# Designing a minibinder for a bacterial thioredoxin domain-containing protein

How does a binder cover exposed hydrophobic side chains while accommodating the charges and backbone polar groups beside them? This is the problem posed by our target, a bacterial thioredoxin domain-containing protein. All structures and binding effects here are computed predictions, not experimental findings.

Target sequence: MAQSLSRRATLAGLGASLAAGPALARPPFQLRGEGQPLLSPPIISEDGSTGKLADFAGKVILLNIWATWCPPCREEMPALDRLHGRLAGADFMVLPLCIDDTGIQRGRRFFDEIGIRYLPLFWAESLRVQLAFAFIGLPTTLLVNRQSQEIGRLPGPYDWDSDEADQQILDSLA

Starting minibinder, 77 residues: MRVSGKKLAKMIFEEDLDRSLIEALLRVFRQNGVISAAEAERGERMSDAAAAAYIRRVARENPEFFKGEIPVLRAGQ

Folding the sequences together gives this model.
């Protein structure tokens, strides 16, 4: 994967074959044109309150399904924290959804240990999350549009510090 | 992906089935041929109490379905 490119801004319109620029970096999602409906398992906030994904409607959500016993989940979490710090606001948030069978406390302890600065933390029962989202492994990250529909899905970890992730998220806000 | 049929049966009979879980269970039954697409659609239109009763009846009538691991596919599969 190579650098440079204003090419991403002009990719579809550029007719020149002067490919002096590098190969395009891979964005995290192959975005769907139409959102896919998602079932809404109960989602527990750190204050103990119960909510659902639709409570965040109006925002694009980067829904990150993870567990404290999952090494690649743990490894990518600092970059997700930085991403949330950069882009979260009225239109966007990262939603880390911990599915540890023991509840939210191990996730909170892990966040404290690694110095998470910006991310919120949520929890849901693992079987309900499996039934609702049918993910294969952890981590799995969903891109969810403002109507609480899935528009992208990424099994496995990703470099969330990348410009490609930021750009794809920002594009999805339109 | 697959979930334990034993755990799924336990959930069906021991927990309150909210709307989200009802929809997931009807989908799982339809995807695995336990009920037809028309039956799943009818179940989705029932009240929560009626749908929960229907799901439990389907589970009681199909014990073999719960004896192993059950495939779960994404919505729209």
């Amino acid at each position: 994967m190579a650098q440079s490119l204003s090419r991403r801004a002009t990719l579809a319109g550029l007719g020149a074959s002067l490919a002096a620029g590098p190969a395009l970096a891979r964005p995290p999602f192959q975005l769907r044109g139409e959102g896919q409906p998602l079932l809404s398992p109960p989602i527990i906030s750190e204050d103990g309150s119960t909510g659902k994904l639709a409570d965040f409607a109006g925002k694009v959500i980067l829904l990150n399904i993870w567990a404290t016993w999952c090494p690649p989940c743990r490894e990518e979490m600092p970059a997700l924290d930085r991403l949330h710090g950069r882009l979260a606001g009225a239109d966007f948030m990262v939603l880390p959804l911990c599915i540890d069978d023991t509840g939210i406390q191990r996730g909170r302890r892990f966040f404290d240990e690694i110095g998470i600065r910006y991310l919120p933390l949520f929890w849901a029962e693992s079987l309900r999350v499996q039934l609702a989202f049918a993910f294969i492994g952890l981590p799995t990250t969903l891109l969810v549009n403002r109507q609480s529909q899935e528009i992208g899905r990424l099994p496995g970890p990703y470099d969330w510090d990348s410009d490609e992730a930021d750009q794809q998220i920002l594009d999805s806000l339109a | 992906m697959r979930v334990s049929g034993k755990k799924l049966a336990k959930m069906i009979f021991e927990e309150d089935l909210d709307r989200s879980l009802i929809e997931a269970l009807l989908r799982v039954f339809r995807q695995n041929g336990v009920i037809s697409a028309a039956e799943a659609e009818r179940g989705e239109r029932m009240s929560d109490a009626a749908a929960a009763a229907y799901i439990r009846r389907v589970a009681r009538e199909n014990p073999e379905f719960f004896k192993g691991e059950i495939p779960v596919l994404r919505a729209g599969q």

A target helix presents L127 and L131, which the binder covers with V3, L8, M11, A24 and V72. Nearby lie the target's charged E125 and R128 and its L39–P42 loop. Each candidate is made from, and compared with, the baseline: the best design so far.

## 1. M11E, E15M and E23K

Against the baseline, this candidate loses heavily on predicted affinity. Binder M11 and E23 originally rest against target L127 and L39, respectively, while E15 pairs with target R128. No reliable binding arrangement emerges after the substitutions. Placing a carboxylate beside leucine may be costly, but we cannot separate the three effects.

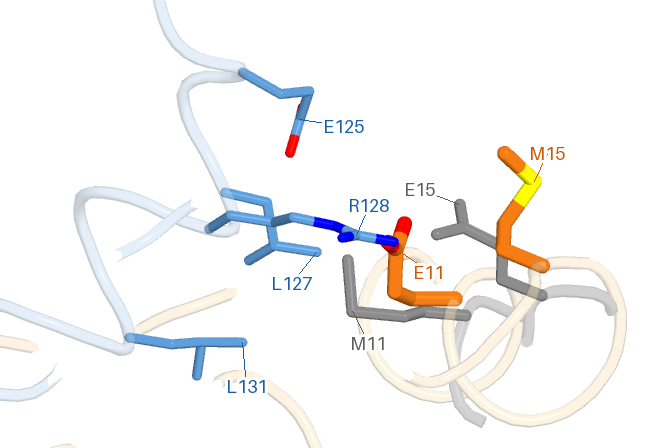
M11E and E15M near target E125, L127, R128 and L131, with old side chains gray, new ones orange and target residues blue. These views use one predicted model apiece and draw its polar contacts as dashes; the text follows the consensus of the predictions, so the two can differ.

## 2. R2M, V3W and A24M

Predicted binding, given these substitutions, drops sharply. In the baseline, binder R2 only grazes target Q130, V3 meets target L127 and Q130, and A24 faces target L131. The candidate cannot be placed with confidence. Perhaps tryptophan and methionine crowd spaces that suit valine and alanine.

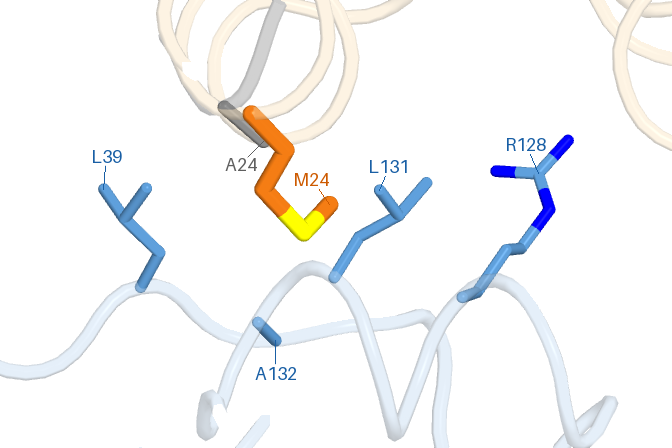
A24M beside target L39, R128, L131 and A132.

## 3. A24I and V72I

Basically, this pair pushes predicted binding downward. On the binder's second helix, I24 keeps target L131 and adds L39 and A132, while I72 retains valine's partners, target L131 and A134. Other contacts appear too, although binder E23 leaves target L39. The added packing does not explain the decline, so a busier interface need not be a better one.

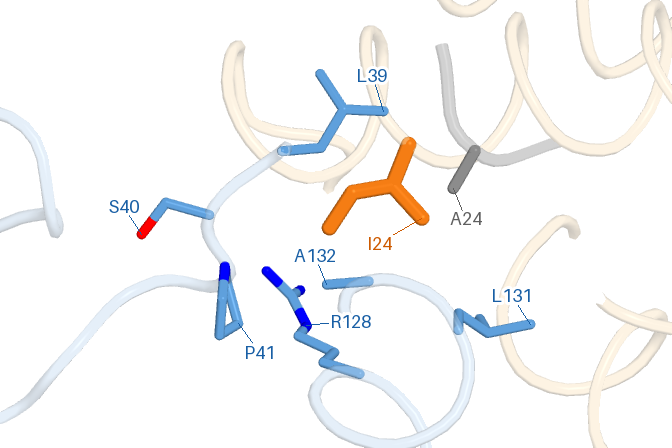
A24I among target L39, S40, P41, R128, L131 and A132.

## 4. D18I and R27S

Judged against the baseline, these substitutions confer greatly diminished predicted binding. Binder D18 originally forms a salt bridge with target R128, and binder R27 hydrogen-bonds to the backbone of target L131. Isoleucine lacks the charge and serine lacks the reach, which may be why no dependable complex emerges.

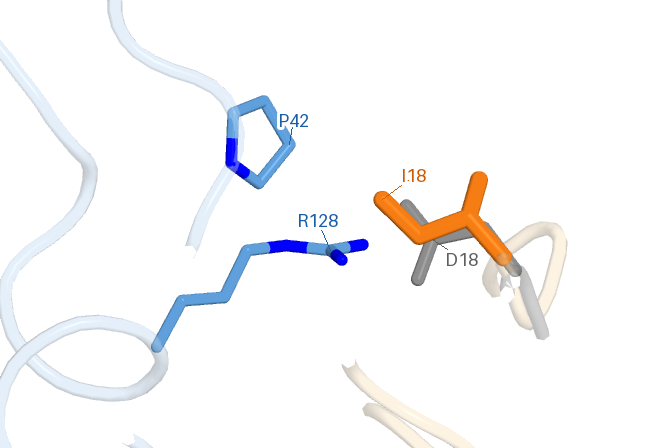
D18I with target P42 and R128.

## 5. M1Q and M11L

If we introduce M1Q and M11L, we see looser predicted binding. Binder Q1 keeps methionine's contacts with target Q130, A134 and F135 and adds I136, while binder L11 still meets target L127. The contacts offer no clear explanation, and the starting design remains the baseline.

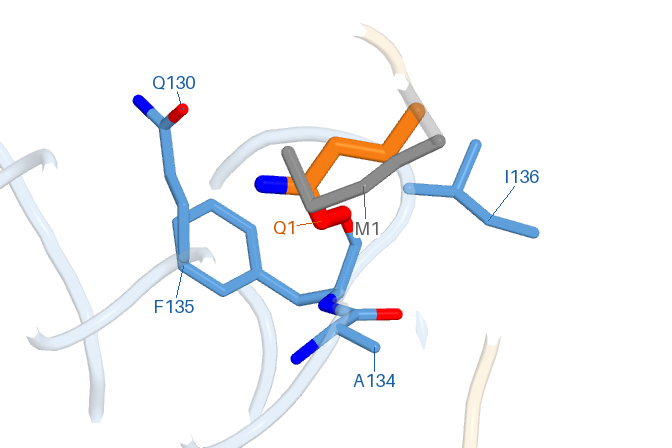
M1Q beside target Q130, A134, F135 and I136.

## 6. L21M and A24T

Against the baseline, this variant loses by a wide margin on computed affinity. Binder L21 initially brushes target R128 and L131, and binder A24 sits against that same leucine. The new arrangement is uncertain. Threonine's branched, polar side chain may suit this hydrophobic spot poorly, though L21M could also contribute.

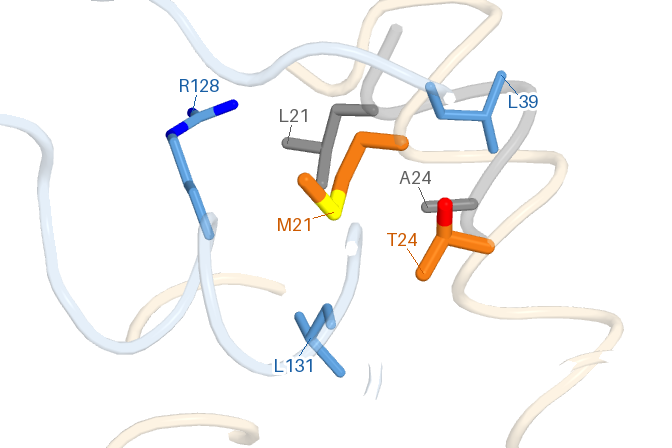
A24T and L21M near target L39, R128 and L131.

## 7. M1S, S20E and R74P

Modelled binding, given these substitutions, rises. Binder S1 hydrogen-bonds to the backbone of target F135. Binder E20 preserves serine's bond to the target S40 backbone and adds packing against L39. Binder P74 settles against target A134, giving up arginine's salt bridge to target E150 but removing a positive charge near target R32 and R153.

Relief of repulsion plausibly helps, although no substitution is isolated. Elsewhere, target R128 gains packing from binder M11 and L21 and loses its bridge to binder E15. All three substitutions enter the baseline.

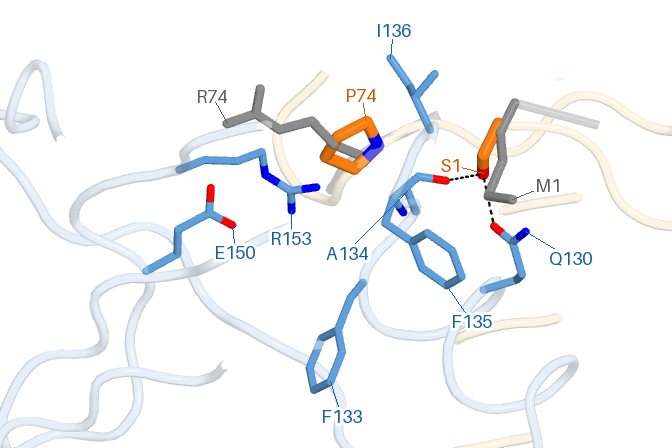
M1S and R74P with target Q130, F133, A134, F135, I136, E150 and R153.

## 8. E15R and A75P

In essence, this pair pushes predicted binding upward. Binder loop residue E15 sits near another acid, target E125. Arginine turns that mismatch into a salt bridge, at the price of approaching positive target R128. Binder position 75 only skims target Q36 and P37 before and after, making the charge reversal the likelier cause, although proline may stiffen its loop. Both substitutions carry forward.

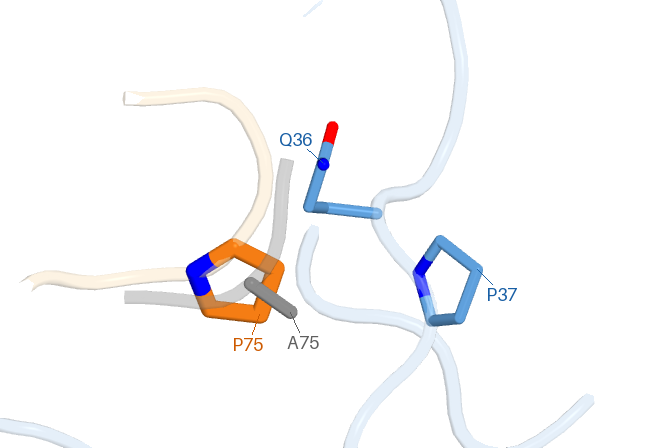
A75P beside target Q36 and P37.

## 9. E20R and R27N

Relative to the baseline, these substitutions confer much weaker modelled binding. Binder R20 loses the hydrogen bond to the target S40 backbone and hardly engages the loop. Binder N27 makes no lasting contact, whereas R27 reaches target L39 and the backbone of L131 and A132. Asparagine is probably too short, and losing both backbone anchors could account for the decline.

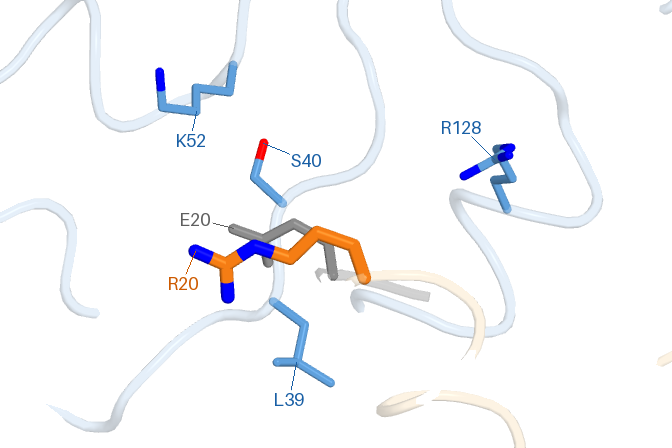
E20R near target L39, S40, K52 and R128.

## 10. S1W and R15S

If we introduce S1W and R15S, we expect much looser binding. Binder W1 spreads over target Q130, F135, I136 and G137 and hydrogen-bonds to Q130, but gives up the bond to the F135 backbone. Binder S15 loses the bridge to target E125 and finds no steady replacement. The extra aromatic surface apparently cannot repay these losses.

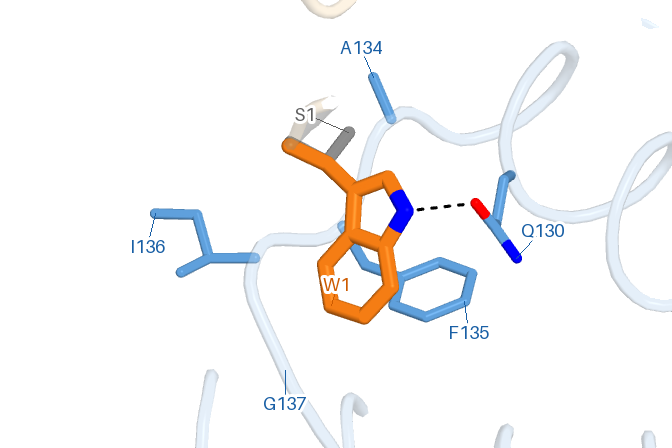
S1W among target Q130, A134, F135, I136 and G137.

## 11. E20F and V72L

Against the baseline, this candidate wins on predicted affinity. Binder F20 trades a backbone hydrogen bond for packing against target L39, S40, P41, P42, R128 and A132. An aromatic ring plausibly suits these prolines and aliphatic groups, spanning the target's loop and helix.

Binder L72 keeps target L131 and A134 and adds Q130, so it may share the credit. Binder M11 shifts from target R128 to L131, while binder V3 releases target L127 and Q130. Both substitutions join the baseline.

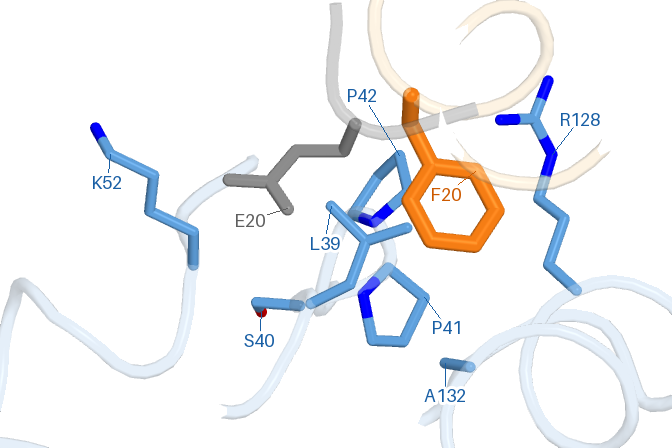
E20F among target L39, S40, P41, P42, K52, R128 and A132.

## 12. R15E and F20S

Computed binding, given these returns to the starting residues, drops steeply. Binder S20 recovers its bond to the target S40 backbone but forfeits the ring's broad packing. Binder E15 again faces the like charge of target E125. This supports our reading of both positions without telling us which matters more.

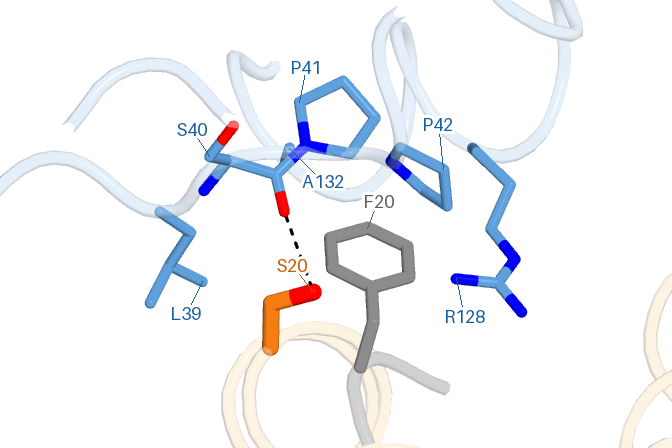
F20S with target L39, S40, P41, P42, R128 and A132.

## 13. D18W and F20W

Put simply, the two tryptophans push predicted binding far downward. D18W removes the charge that pairs with target R128, and F20W enlarges a ring already fitted between the target's loop and helix. Lost charge pairing and crowding are both reasonable suspects, but there is no trustworthy bound structure to inspect.

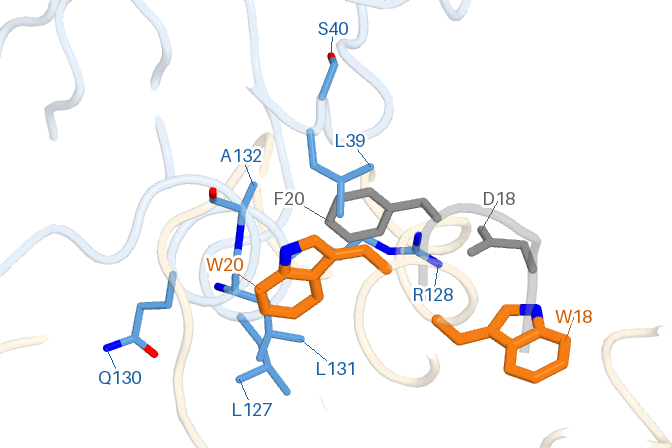
F20W and D18W, overlaid on the earlier design's pose, with target L39, S40, L127, R128, Q130, L131 and A132.

## 14. R2N, L21Q and A24K

Judged against the baseline, this trio confers severely diminished predicted binding. Binder R2 is peripheral, but L21 lies against target R128 and A24 against target L131. The candidate has no convincing placement, possibly because an amide and a charge now occupy positions suited to nonpolar packing.

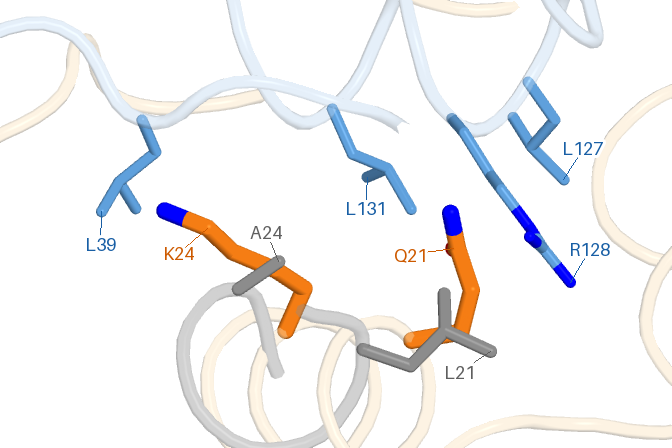
L21Q and A24K near target L39, L127, R128 and L131.

## 15. R27F and P74E

If we introduce R27F and P74E, we see looser modelled binding. Binder E74 forms salt bridges with target R32 and R153, though it also approaches acidic target E150, and binder P75 gains a backbone hydrogen bond to target R32. Binder F27, however, cannot make arginine's bonds to the backbone of target L131 and A132. That loss may outweigh the gains.

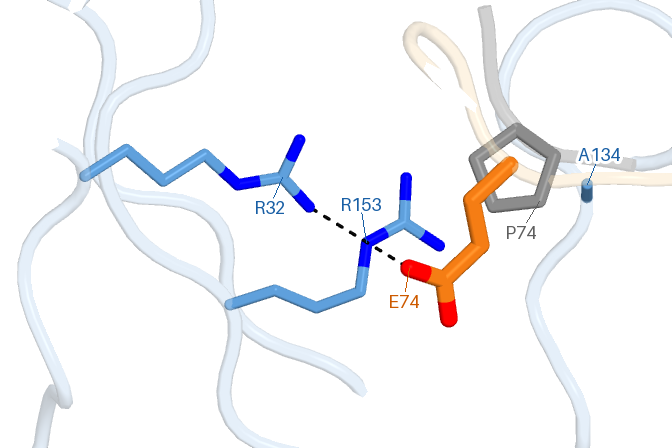
P74E beside target R32, A134 and R153.

## 16. L8E and F20A

Against the baseline, this variant loses badly on predicted affinity. L8E puts a charge where binder leucine covers target L131, and F20A removes the ring lying along the target's L39–P42 loop. The bound arrangement is unresolved, consistent with damage to both hydrophobic patches.

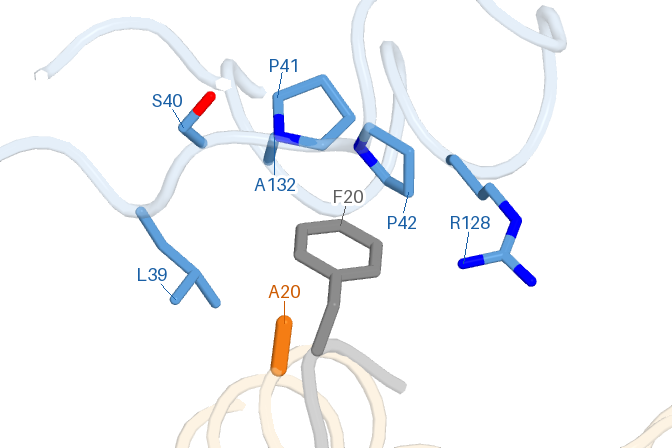
F20A, overlaid on the earlier design's pose, with target L39, S40, P41, P42, R128 and A132.

## What this target wants from a binder

Candidate 11 is the overall best, with a confidently modelled interface and far better predicted binding than the start. It carries M1S, E15R, S20F, V72L, R74P and A75P.

Final sequence: SRVSGKKLAKMIFERDLDRFLIEALLRVFRQNGVISAAEAERGERMSDAAAAAYIRRVARENPEFFKGEIPLLPPGQ

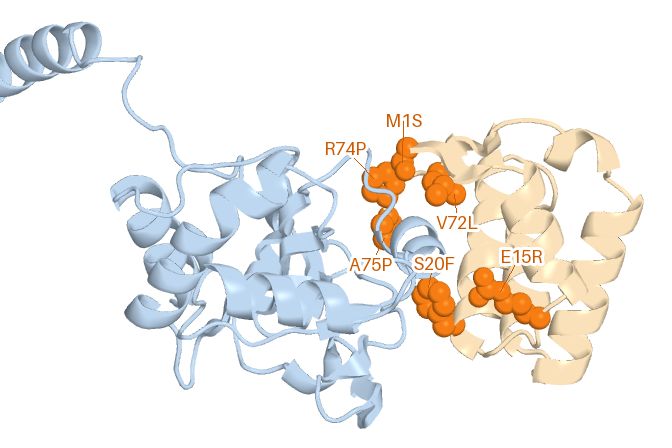
The whole final complex, with the target pale blue, the binder pale orange and side chains that differ from the start as orange spheres.

Because the substitutions come in groups, preferences at single positions remain inferences. The predictions favor nonpolar cover for target L131, supplied by binder L8, M11, L72 and a small A24, together with phenylalanine at binder position 20 between the target's loop and helix.

Around this center, they favor matched charges: binder R15 for target E125, and binder D18 for target R128. They also favor hydrogen bonds to the target backbone from a short S1 and a long R27, with an uncharged P74 beside target A134 and R153.

The predictions argue against charges in the hydrophobic center, larger residues at binder position 24, an acid facing target E125, and giving up the polar anchors at binder positions 18 and 27.